Edits to a minibinder against a DUF1826 protein

The target was the DUF1826 domain-containing protein from Marivirga lumbricoides.

Target sequence: MIYKMLNILKKKLNYTIDEDWIAIEEAFHNADFNLVVWRRGINPNIVRLIKFLYTTNFRKLQQKINIGTIEEDLTFTLKSNLPTSPFISYEDLKDDLCLLCYHFLQLTGKENVDMHLRIVTDNACSKFHVDGYESRLLCTYDGAGTQWLSDDNVRRHFLGKTNSDIVKNESKIMQMQPFEVGLLKGENFKNPSNKGIVHRSPPIESSGGKRFVIRLDA

Starting binder sequence: MARRRRLSRAELRRIVRRQARAATDSFIRSFVHFLLFYLSSPSSRHRRALRRTLRRYEYLYFRRDSSPESRAEWRSAVRLARQLIRR

Folding the sequences together gives this model.
Amino acid sequence: MIYKMLNILKKKLNYTIDEDWIAIEEAFHNADFNLVVWRRGINPNIVRLIKFLYTTNFRKLQQKINIGTIEEDLTFTLKSNLPTSPFISYEDLKDDLCLLCYHFLQLTGKENVDMHLRIVTDNACSKFHVDGYESRLLCTYDGAGTQWLSDDNVRRHFLGKTNSDIVKNESKIMQMQPFEVGLLKGENFKNPSNKGIVHRSPPIESSGGKRFVIRLDA
Amino acid sequence: MARRRRLSRAELRRIVRRQARAATDSFIRSFVHFLLFYLSSPSSRHRRALRRTLRRYEYLYFRRDSSPESRAEWRSAVRLARQLIRR
């Protein structure tokens, strides 16, 4: 145990994972981290809704959500965009989106978030990259989650080149699990760790997989 | 409902959702939505996390200038949180 603790102390991680939101909030404001992952259990009611949505024509929605009207904005958006069924409720999804919006806006101090909710069936942005935003929230409710690199596994001078150039060790690529919430810092985040988290969408096209993803931009 | 019996999880969810709709203060609404999160994915780890969340929200709330209505809403939300912590 002591040997592992000494190794951890010598290795300065650029990310942390925790089940406790208070610890996540504290870690987000810690300059050492460019990624913070909130680990959560799966809500089966949300999964059932998503499996239903896969059988419909729903693909995506985008909505600006204001901190003063989160519940009203989400009620309108989901009613306007999601197909309905007498056997499937979207109340649990709405509750979770409210939770994420409230806490992301409180965390960032912003008044508005741009919410994207999408079914993803392609590779999307499958090249490892860094973004220019301040911060972003990502959660994959179903399907393969966002992948990222710890700083010691990335050759940052090769950003813009191939994944094999960028990644030092492919067996050490990290990945979020379903329902886990990633708080990603980009290059414009105001702290000393202005490198931004190197991440990508997982390559899913060859497996025929689907991902149900929420993204919050503030 | 008789106060001697324990409320079901479904009954608690309905009560907490009603509080979310009725609350006029976004600080209280955000706390109430955390209670909904706890109810939707219960675990012993979530109970510990809820206890920490309650302590932080209590600390922040005592630093706020609040109306009598807001104080009543807050006390009600805290009572529900304490029930959830104790099961």
């Amino acid at each position: 145990m002591i040997y592992k603790m000494l190794n951890i102390l010598k290795k300065k991680l650029n990310y942390t994972i925790d089940e406790d939101w208070i610890a996540i909030e504290e870690a987000f404001h810690n300059a050492d981290f460019n990624l913070v992952v909130w680990r959560r259990g799966i809500n089966p009611n949300i999964v059932r809704l998503i499996k239903f949505l896969y059988t419909t024509n729903f693909r995506k929605l985008q909505q600006k959500i204001n901190i003063g009207t989160i519940e009203e904005d989400l009620t309108f958006t989901l009613k306007s965009n999601l197909p309905t069924s007498p056997f499937i409720s979207y109340e649990d999804l709405k509750d979770d989106l409210c939770l994420l919006c409230y806490h992301f806006l409180q965390l960032t101090g912003k008044e508005n978030v741009d919410m994207h909710l999408r079914i993803v069936t392609d590779n999307a942005c499958s090249k490892f990259h860094v973004d220019g935003y301040e911060s972003r929230l990502l959660c994959t409710y179903d399907g393969a989650g966002t992948q990222w690199l710890s700083d010691d596994n990335v050759r940052r001078h090769f950003l813009g080149k191939t994944n094999s150039d960028i990644v030092k060790n492919e067996s050490k690529i990290m990945q979020m699990q379903p329902f886990e919430v990633g708080l990603l810092k980009g290059e414009n985040f105001k702290n000393p760790s202005n490198k931004g988290i190197v991440h990508r969408s997982p390559p899913i096209e060859s497996s025929g997989g689907k991902r149900f993803v929420i993204r919050l931009d503030a | 409902m008789a106060r001697r019996r324990r409320l079901s999880r479904a009954e608690l969810r309905r009560i907490v959702r009603r509080q979310a709709r009725a609350a006029t203060d976004s600080f209280i609404r955000s706390f109430v939505h955390f209670l909904l999160f706890y109810l939707s994915s219960p675990s012993s780890r979530h109970r510990r996390a809820l206890r920490r969340t309650l302590r932080r929200y209590e600390y922040l709330y005592f630093r706020r200038d609040s109306s009598p209505e807001s104080r009543a809403e807050w006390r009600s939300a805290v009572r529900l949180a304490r029930q959830l912590i104790r099961r």

All structures and binding outcomes here are computer predictions, not measurements.

The first mutant combined R52→F and R56→Q in the binder's third helix. R52 had formed a salt bridge with target D20, while R56 had bridged to target E25 and rested against I22. With these edits, the binder was expected to bind far less tightly than the baseline, which was the starting design. No reliable pose emerged, but removing two positive charges from an acidic patch was a plausible cause.

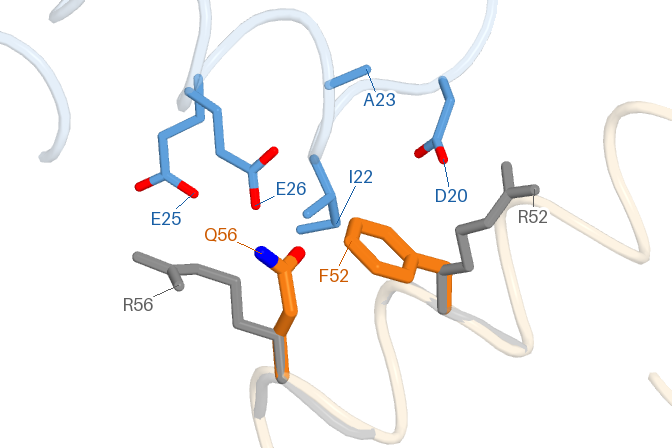
R52→F and R56→Q overlaid on the baseline pose near target D20, I22 and E25, with old side chains gray, new ones orange and target residues blue. Dashes in these pictures mark polar contacts in a single prediction; some don't hold up in repeat predictions, and the text doesn't count them.

F37→M and S40→A changed the binder's second helix, where F37 had lain against target W38, R40 and L99, and S40 had grazed N43. The modelling suggested much poorer binding and could not place the binder with confidence. A flexible methionine may have been a poor substitute for a flat ring, although the serine edit could have contributed.

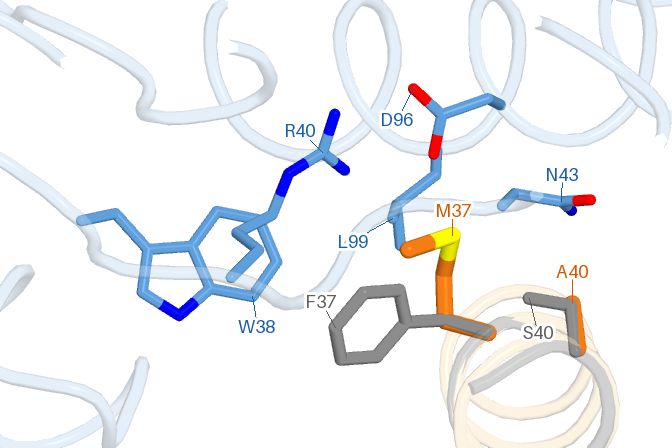
F37→M and S40→A overlaid on the baseline pose near target W38, R40, N43 and L99.

R29→Q came with S41→D. Binder R29 had paired with target E72 and leaned on Y102, while S41, in a loop, had only brushed target G41 and I42. The predicted verdict was severe impairment, with no dependable pose. Both edits made the binder less positive, which probably suited this acidic surface badly.

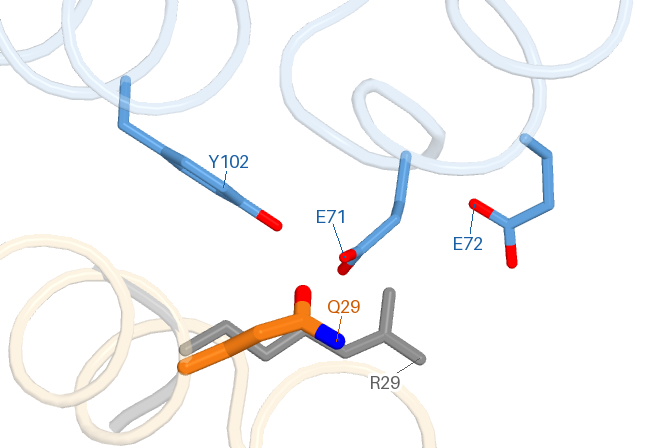
R29→Q overlaid on the baseline pose beside target E71, E72 and Y102.

The next mutant carried A20→E and R45→K. Binder A20, in the first helix, had just reached target E71, and R45, in the third, had made a salt bridge with E19. This binder was expected to bind much more weakly, and its position was uncertain. Lysine preserved the charge at 45, so repulsion between the new glutamate and target E71 was the simpler explanation, though unproven.

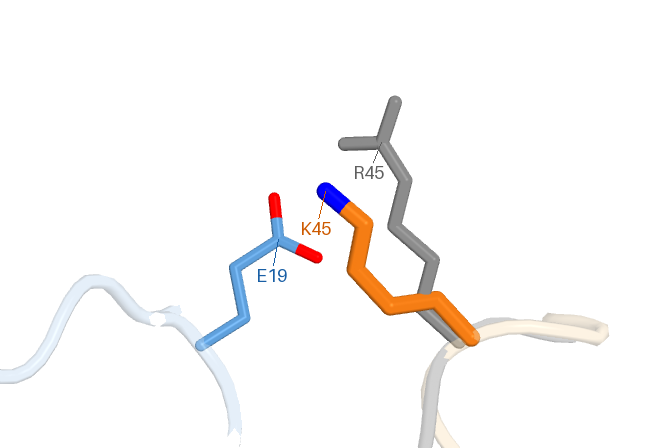
R45→K overlaid on the baseline pose beside target E19.

H33→W and Y57→T altered two rings on the binder. H33 had hydrogen-bonded to target E71 while sitting against C98, L99 and Y102, and Y57 had hydrogen-bonded to H103. The calculation pointed to far poorer binding and gave no trustworthy complex. Tryptophan may have been too broad for the site, or threonine too short to reach target H103.

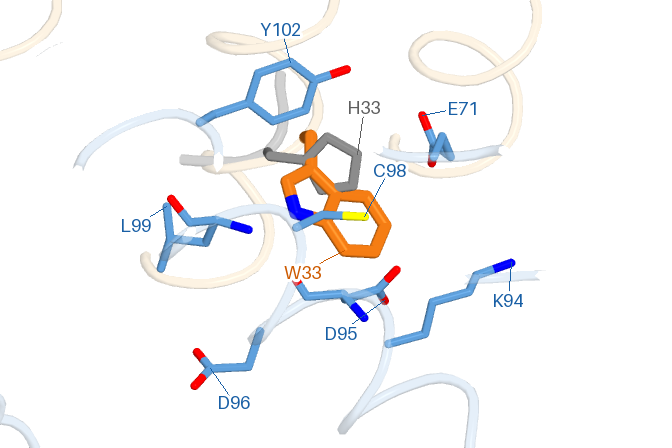
H33→W overlaid on the baseline pose among target E71, C98, L99 and Y102.

R45→K was then paired with R52→A, changing the binder arginines that had bridged to target E19 and D20. The forecast was a large impairment, without a credible pose. Alanine could not pair with D20, a likely cost, but lysine at 45 had now appeared in two poor mutants and could not be cleared.

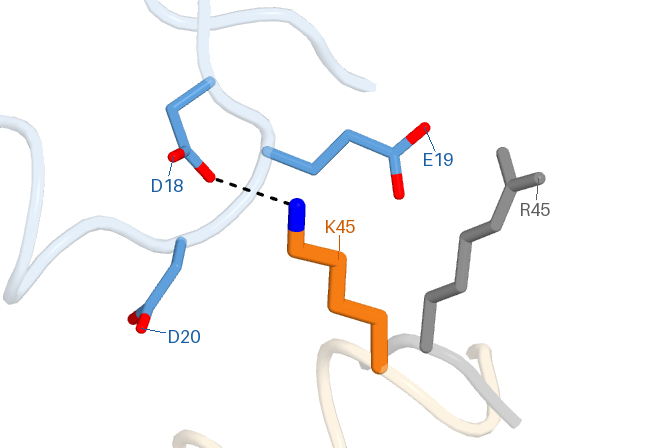
R45→K beside target D18, E19 and D20.

R13→M and L36→M introduced methionines into the binder's first and second helices. R13 had formed a salt bridge with target D92, and L36 had rested on D95. With both edits, predicted binding was far weaker and the placement unresolved. Losing the charge opposite D92 seemed a larger chemical change than exchanging one hydrophobic side chain for another.

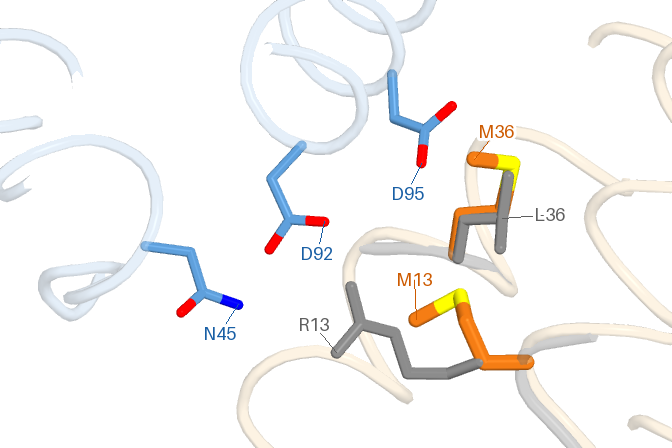
R13→M and L36→M overlaid on the baseline pose near target D92 and D95.

F37→L and Y57→L replaced the binder ring that had met target W38, R40 and L99 and the one that had bonded to H103. The model suggested much poorer binding, again without a convincing pose. Leucine offered neither a flat face nor a hydroxyl. Together with the methionine mutant, this hinted that position 37 needed a ring, although neither edit there was made alone.

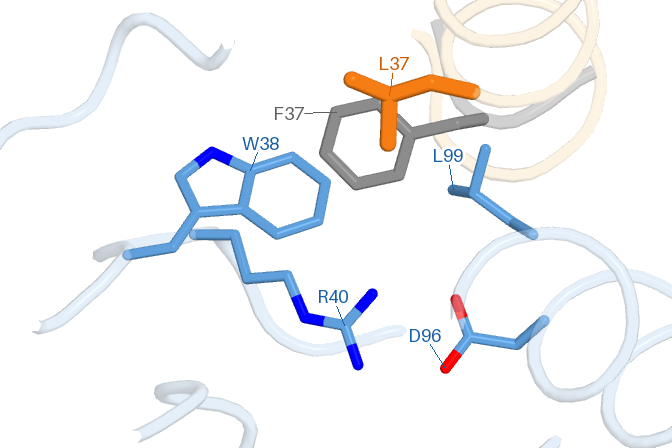
F37→L near target W38, R40 and L99.

L36→F and A49→S followed. Binder L36 had touched target D95, and A49, in the third helix, had sat against D20. The predicted effect was a severe impairment, and no pose could be trusted. Phenylalanine may have crowded the interface, or serine weakened its helix, but there were no contacts to decide between them.

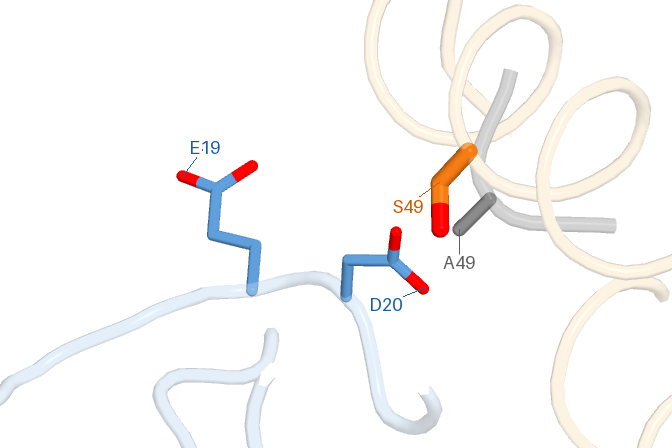
A49→S beside target E19 and D20.

H33→Y and F37→Y placed tyrosines one turn apart on the binder's second helix. H33 had engaged target E71, C98, L99 and Y102, and F37 had engaged W38, R40 and L99. With these edits, the binder was expected to bind far more tightly, and this mutant became the baseline. Y33 kept the hydrogen bond to E71 and the packing, and also reached target D95, while Y37 kept the same neighbors. Elsewhere, binder R21 gained a salt bridge to target E91, and R29 lost its bridge to E72. Tyrosine probably suited a site with hydrophobic residues beside charged ones because it combines a ring with a polar tip. The two edits could not be credited separately.

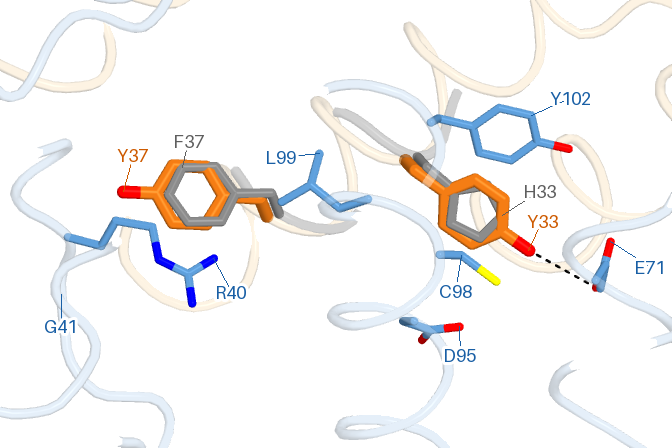
H33→Y and F37→Y among target R40, E71, D95, C98, L99 and Y102.

R29→K came with I85→L. Binder R29 now only leaned on target Y102, and I85, in the fourth helix, had no lasting target contact. The computation suggested better binding, so both edits joined the two tyrosines in the baseline. K29 stayed against Y102 and added packing and a salt bridge with target E71, while binder S30 gained a backbone hydrogen bond with H103. The shorter lysine may have placed its charge better, although L85, still off the interface, could have helped indirectly.

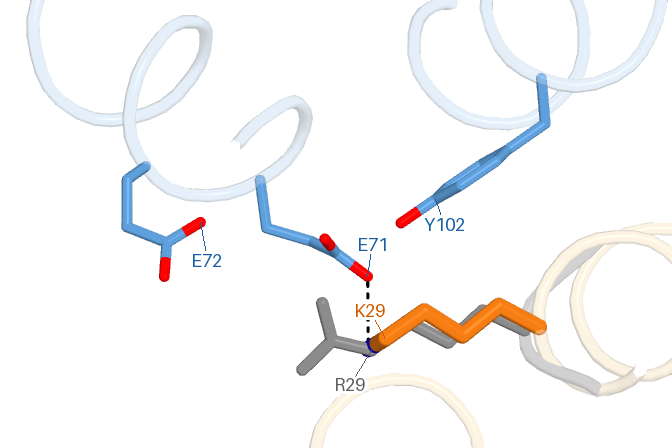
R29→K beside target E71, E72 and Y102.

V32→L and L60→R changed positions in the binder's second and third helices that had made no persistent target contact. The predicted verdict was essentially no change, and the baseline was kept. L32 remained uninvolved, while R60 lay against target I22 and bridged to E25. However, binder S30 lost its bond with H103 and R52 its packing on D20, so gains and losses may have cancelled.

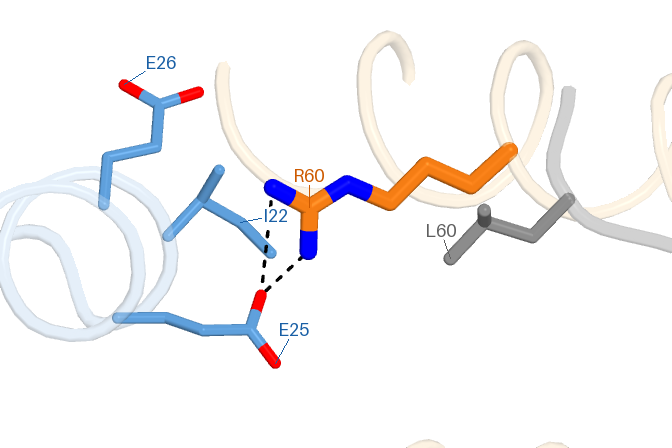
L60→R near target I22, E25 and E26.

The next edits were R21→K and R52→V. Binder R21, in the first helix, had bridged to target E91 and D95 despite the nearby positive charge of K94, and R52 had paired with D20. This mutant was expected to bind far less tightly. K21 kept E91 but lost D95, V52 touched target I22 instead of D20, and the bond between binder S30 and target H103 disappeared. Arginine's broad charged head may have spanned two acids better than lysine could, and valine left D20 without its partner.

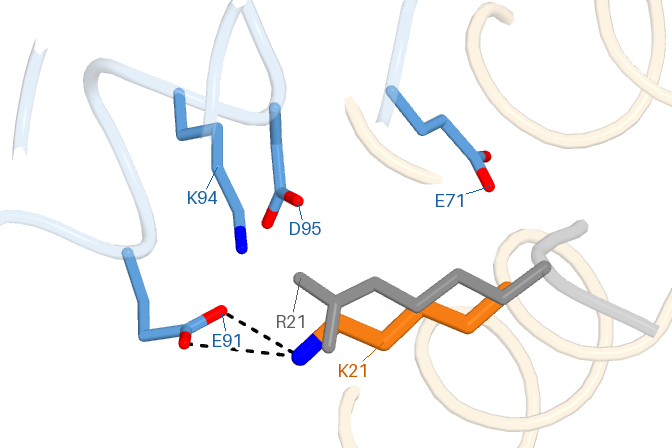
R21→K near target E91, K94 and D95.

K29→L was combined with S40→P. Binder K29 had contacted target E71 and Y102, and S40 had lightly touched N43. Modelling suggested much poorer binding. L29 kept only Y102, and P40 made no stable contact. Binder F34 gained packing on target W21 and L99, but R21 lost its bridge to E91 and R17 its packing on D95. Proline may have distorted the end of the second helix, perhaps compounding the lost bridge to E71.

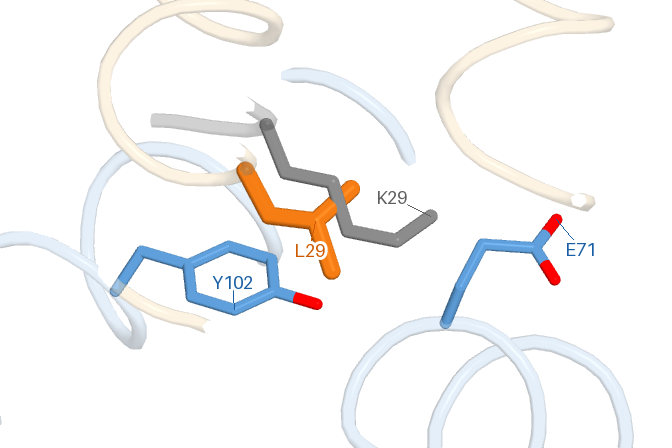
K29→L beside target E71 and Y102.

R6→P, in a loop near the binder's N terminus, was tried with L60→R. Neither original residue had held a target contact. The prediction was a clear impairment. P6 stayed off the interface and R60 again bridged to target E25. New polar contacts formed with target Q106, D20 and E26, but binder K29, S30 and Y37 lost contacts with E71, H103 and W38, respectively. Gains at the edge apparently did not repay losses at the center, though the contacts did not reveal how proline might have contributed.

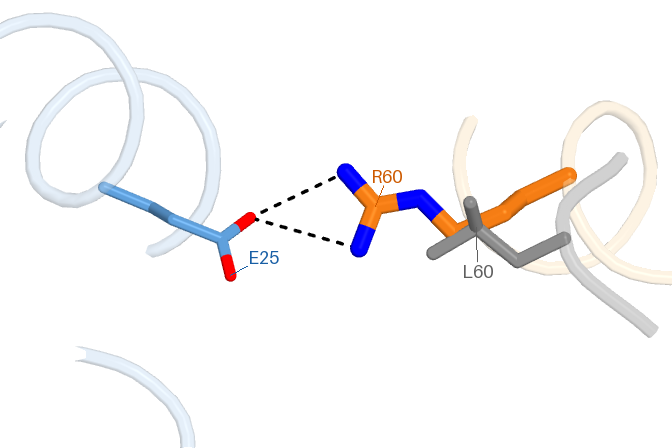
L60→R beside target E25.

F27→M accompanied K29→R, which restored the original arginine. Binder F27 had skimmed target Q106, and K29 had bridged to E71 and leaned on Y102. The binder was expected to bind much less tightly. M27 had no regular contact, R29 kept only Y102, and binder S26 and S30 lost contacts with target Y102 and H103, respectively. This fitted lysine being better placed than arginine at 29, but losing the F27 ring might also have unsettled the helix.

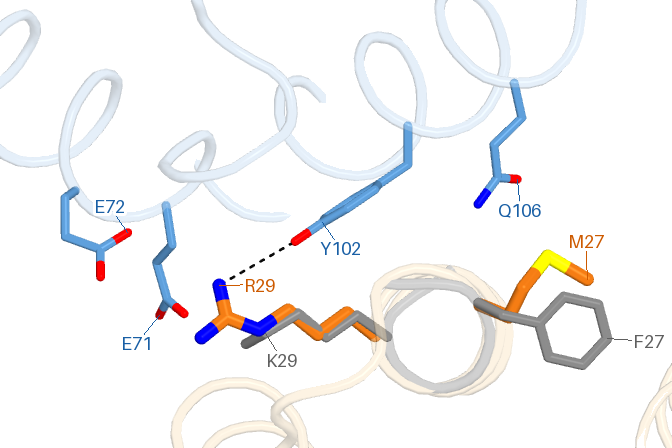
K29→R and F27→M near target E71, E72, Y102 and Q106.

S30→A and Y33→F each removed a hydroxyl from the binder. S30 had touched target Y102 and bonded with H103 and Q106, while Y33 had bonded to E71 and packed from D95 to Y102. The calculation suggested poorer binding. Both new residues kept their packing but lost their hydrogen bonds, and binder R21 lost its bridges to target E91 and D95. Added contacts from binder F34 and Y57 did not compensate, implying that at least one hydroxyl helped seat the helix.

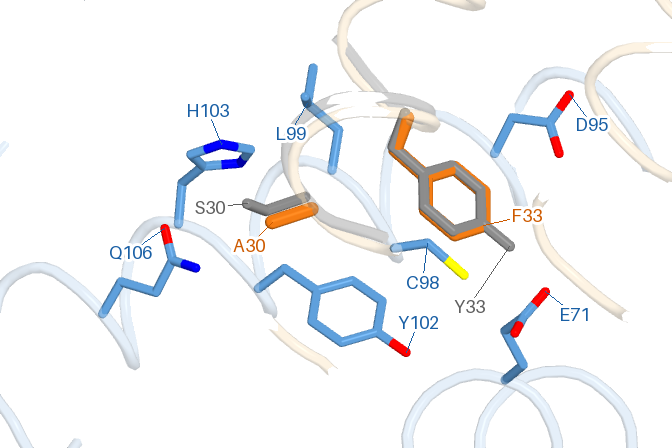
S30→A and Y33→F among target E71, Y102, H103 and Q106.

K29→V and R45→Y removed the binder charges that had paired with target E71 and E19. The predicted verdict was little or no change, so the baseline stood. The pose shifted, with V29 touching only Y102 and Y45 lying against target E19, R40 and G41. Binder R21 moved from target E91 to E71, and R17 from D92 to E91. The tyrosine's packing and these exchanged partners may have offset the lost bridges, so neither charge appeared indispensable.

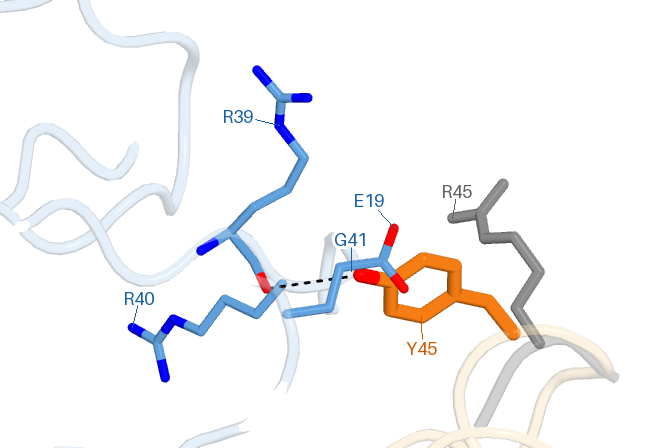
R45→Y near target E19, R40 and G41, with the baseline binder overlaid on the new pose.

The best design overall carried H33→Y, F37→Y, R29→K and I85→L. It was predicted to bind far better than the start, with a confidently modelled interface.

Final binder sequence: MARRRRLSRAELRRIVRRQARAATDSFIKSFVYFLLYYLSSPSSRHRRALRRTLRRYEYLYFRRDSSPESRAEWRSAVRLARQLLRR

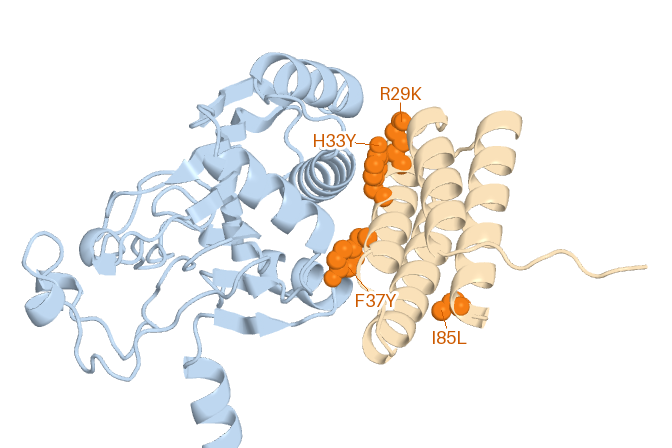
The final complex, with the target pale blue, the binder pale orange and the side chains that differ from the start as orange spheres.

Because edits came in pairs, the preferences at individual positions remained inferences. The predictions favored a central binder helix with tyrosine at 33, packing on target C98, L99 and Y102 and bonding to E71, and tyrosine at 37 against W38, R40 and L99. Beside them, they favored serine at 30 for target H103 and Q106, leucine at 36 against D95, and lysine at 29 for E71, although valine there was tolerated alongside tyrosine at 45.

Around this center, the predictions favored positive charge: binder arginines 13, 17 and 21 facing target E91, D92 and D95, and arginine 52 facing D20, which was replaced only in mutants that fared far worse. They disfavored mutants with added acids, a non-aromatic residue at 37, tryptophan at 33, new prolines, or the hydroxyls at 30 and 33 removed together. An extra salt bridge at the edge brought no predicted benefit when central contacts were lost with it.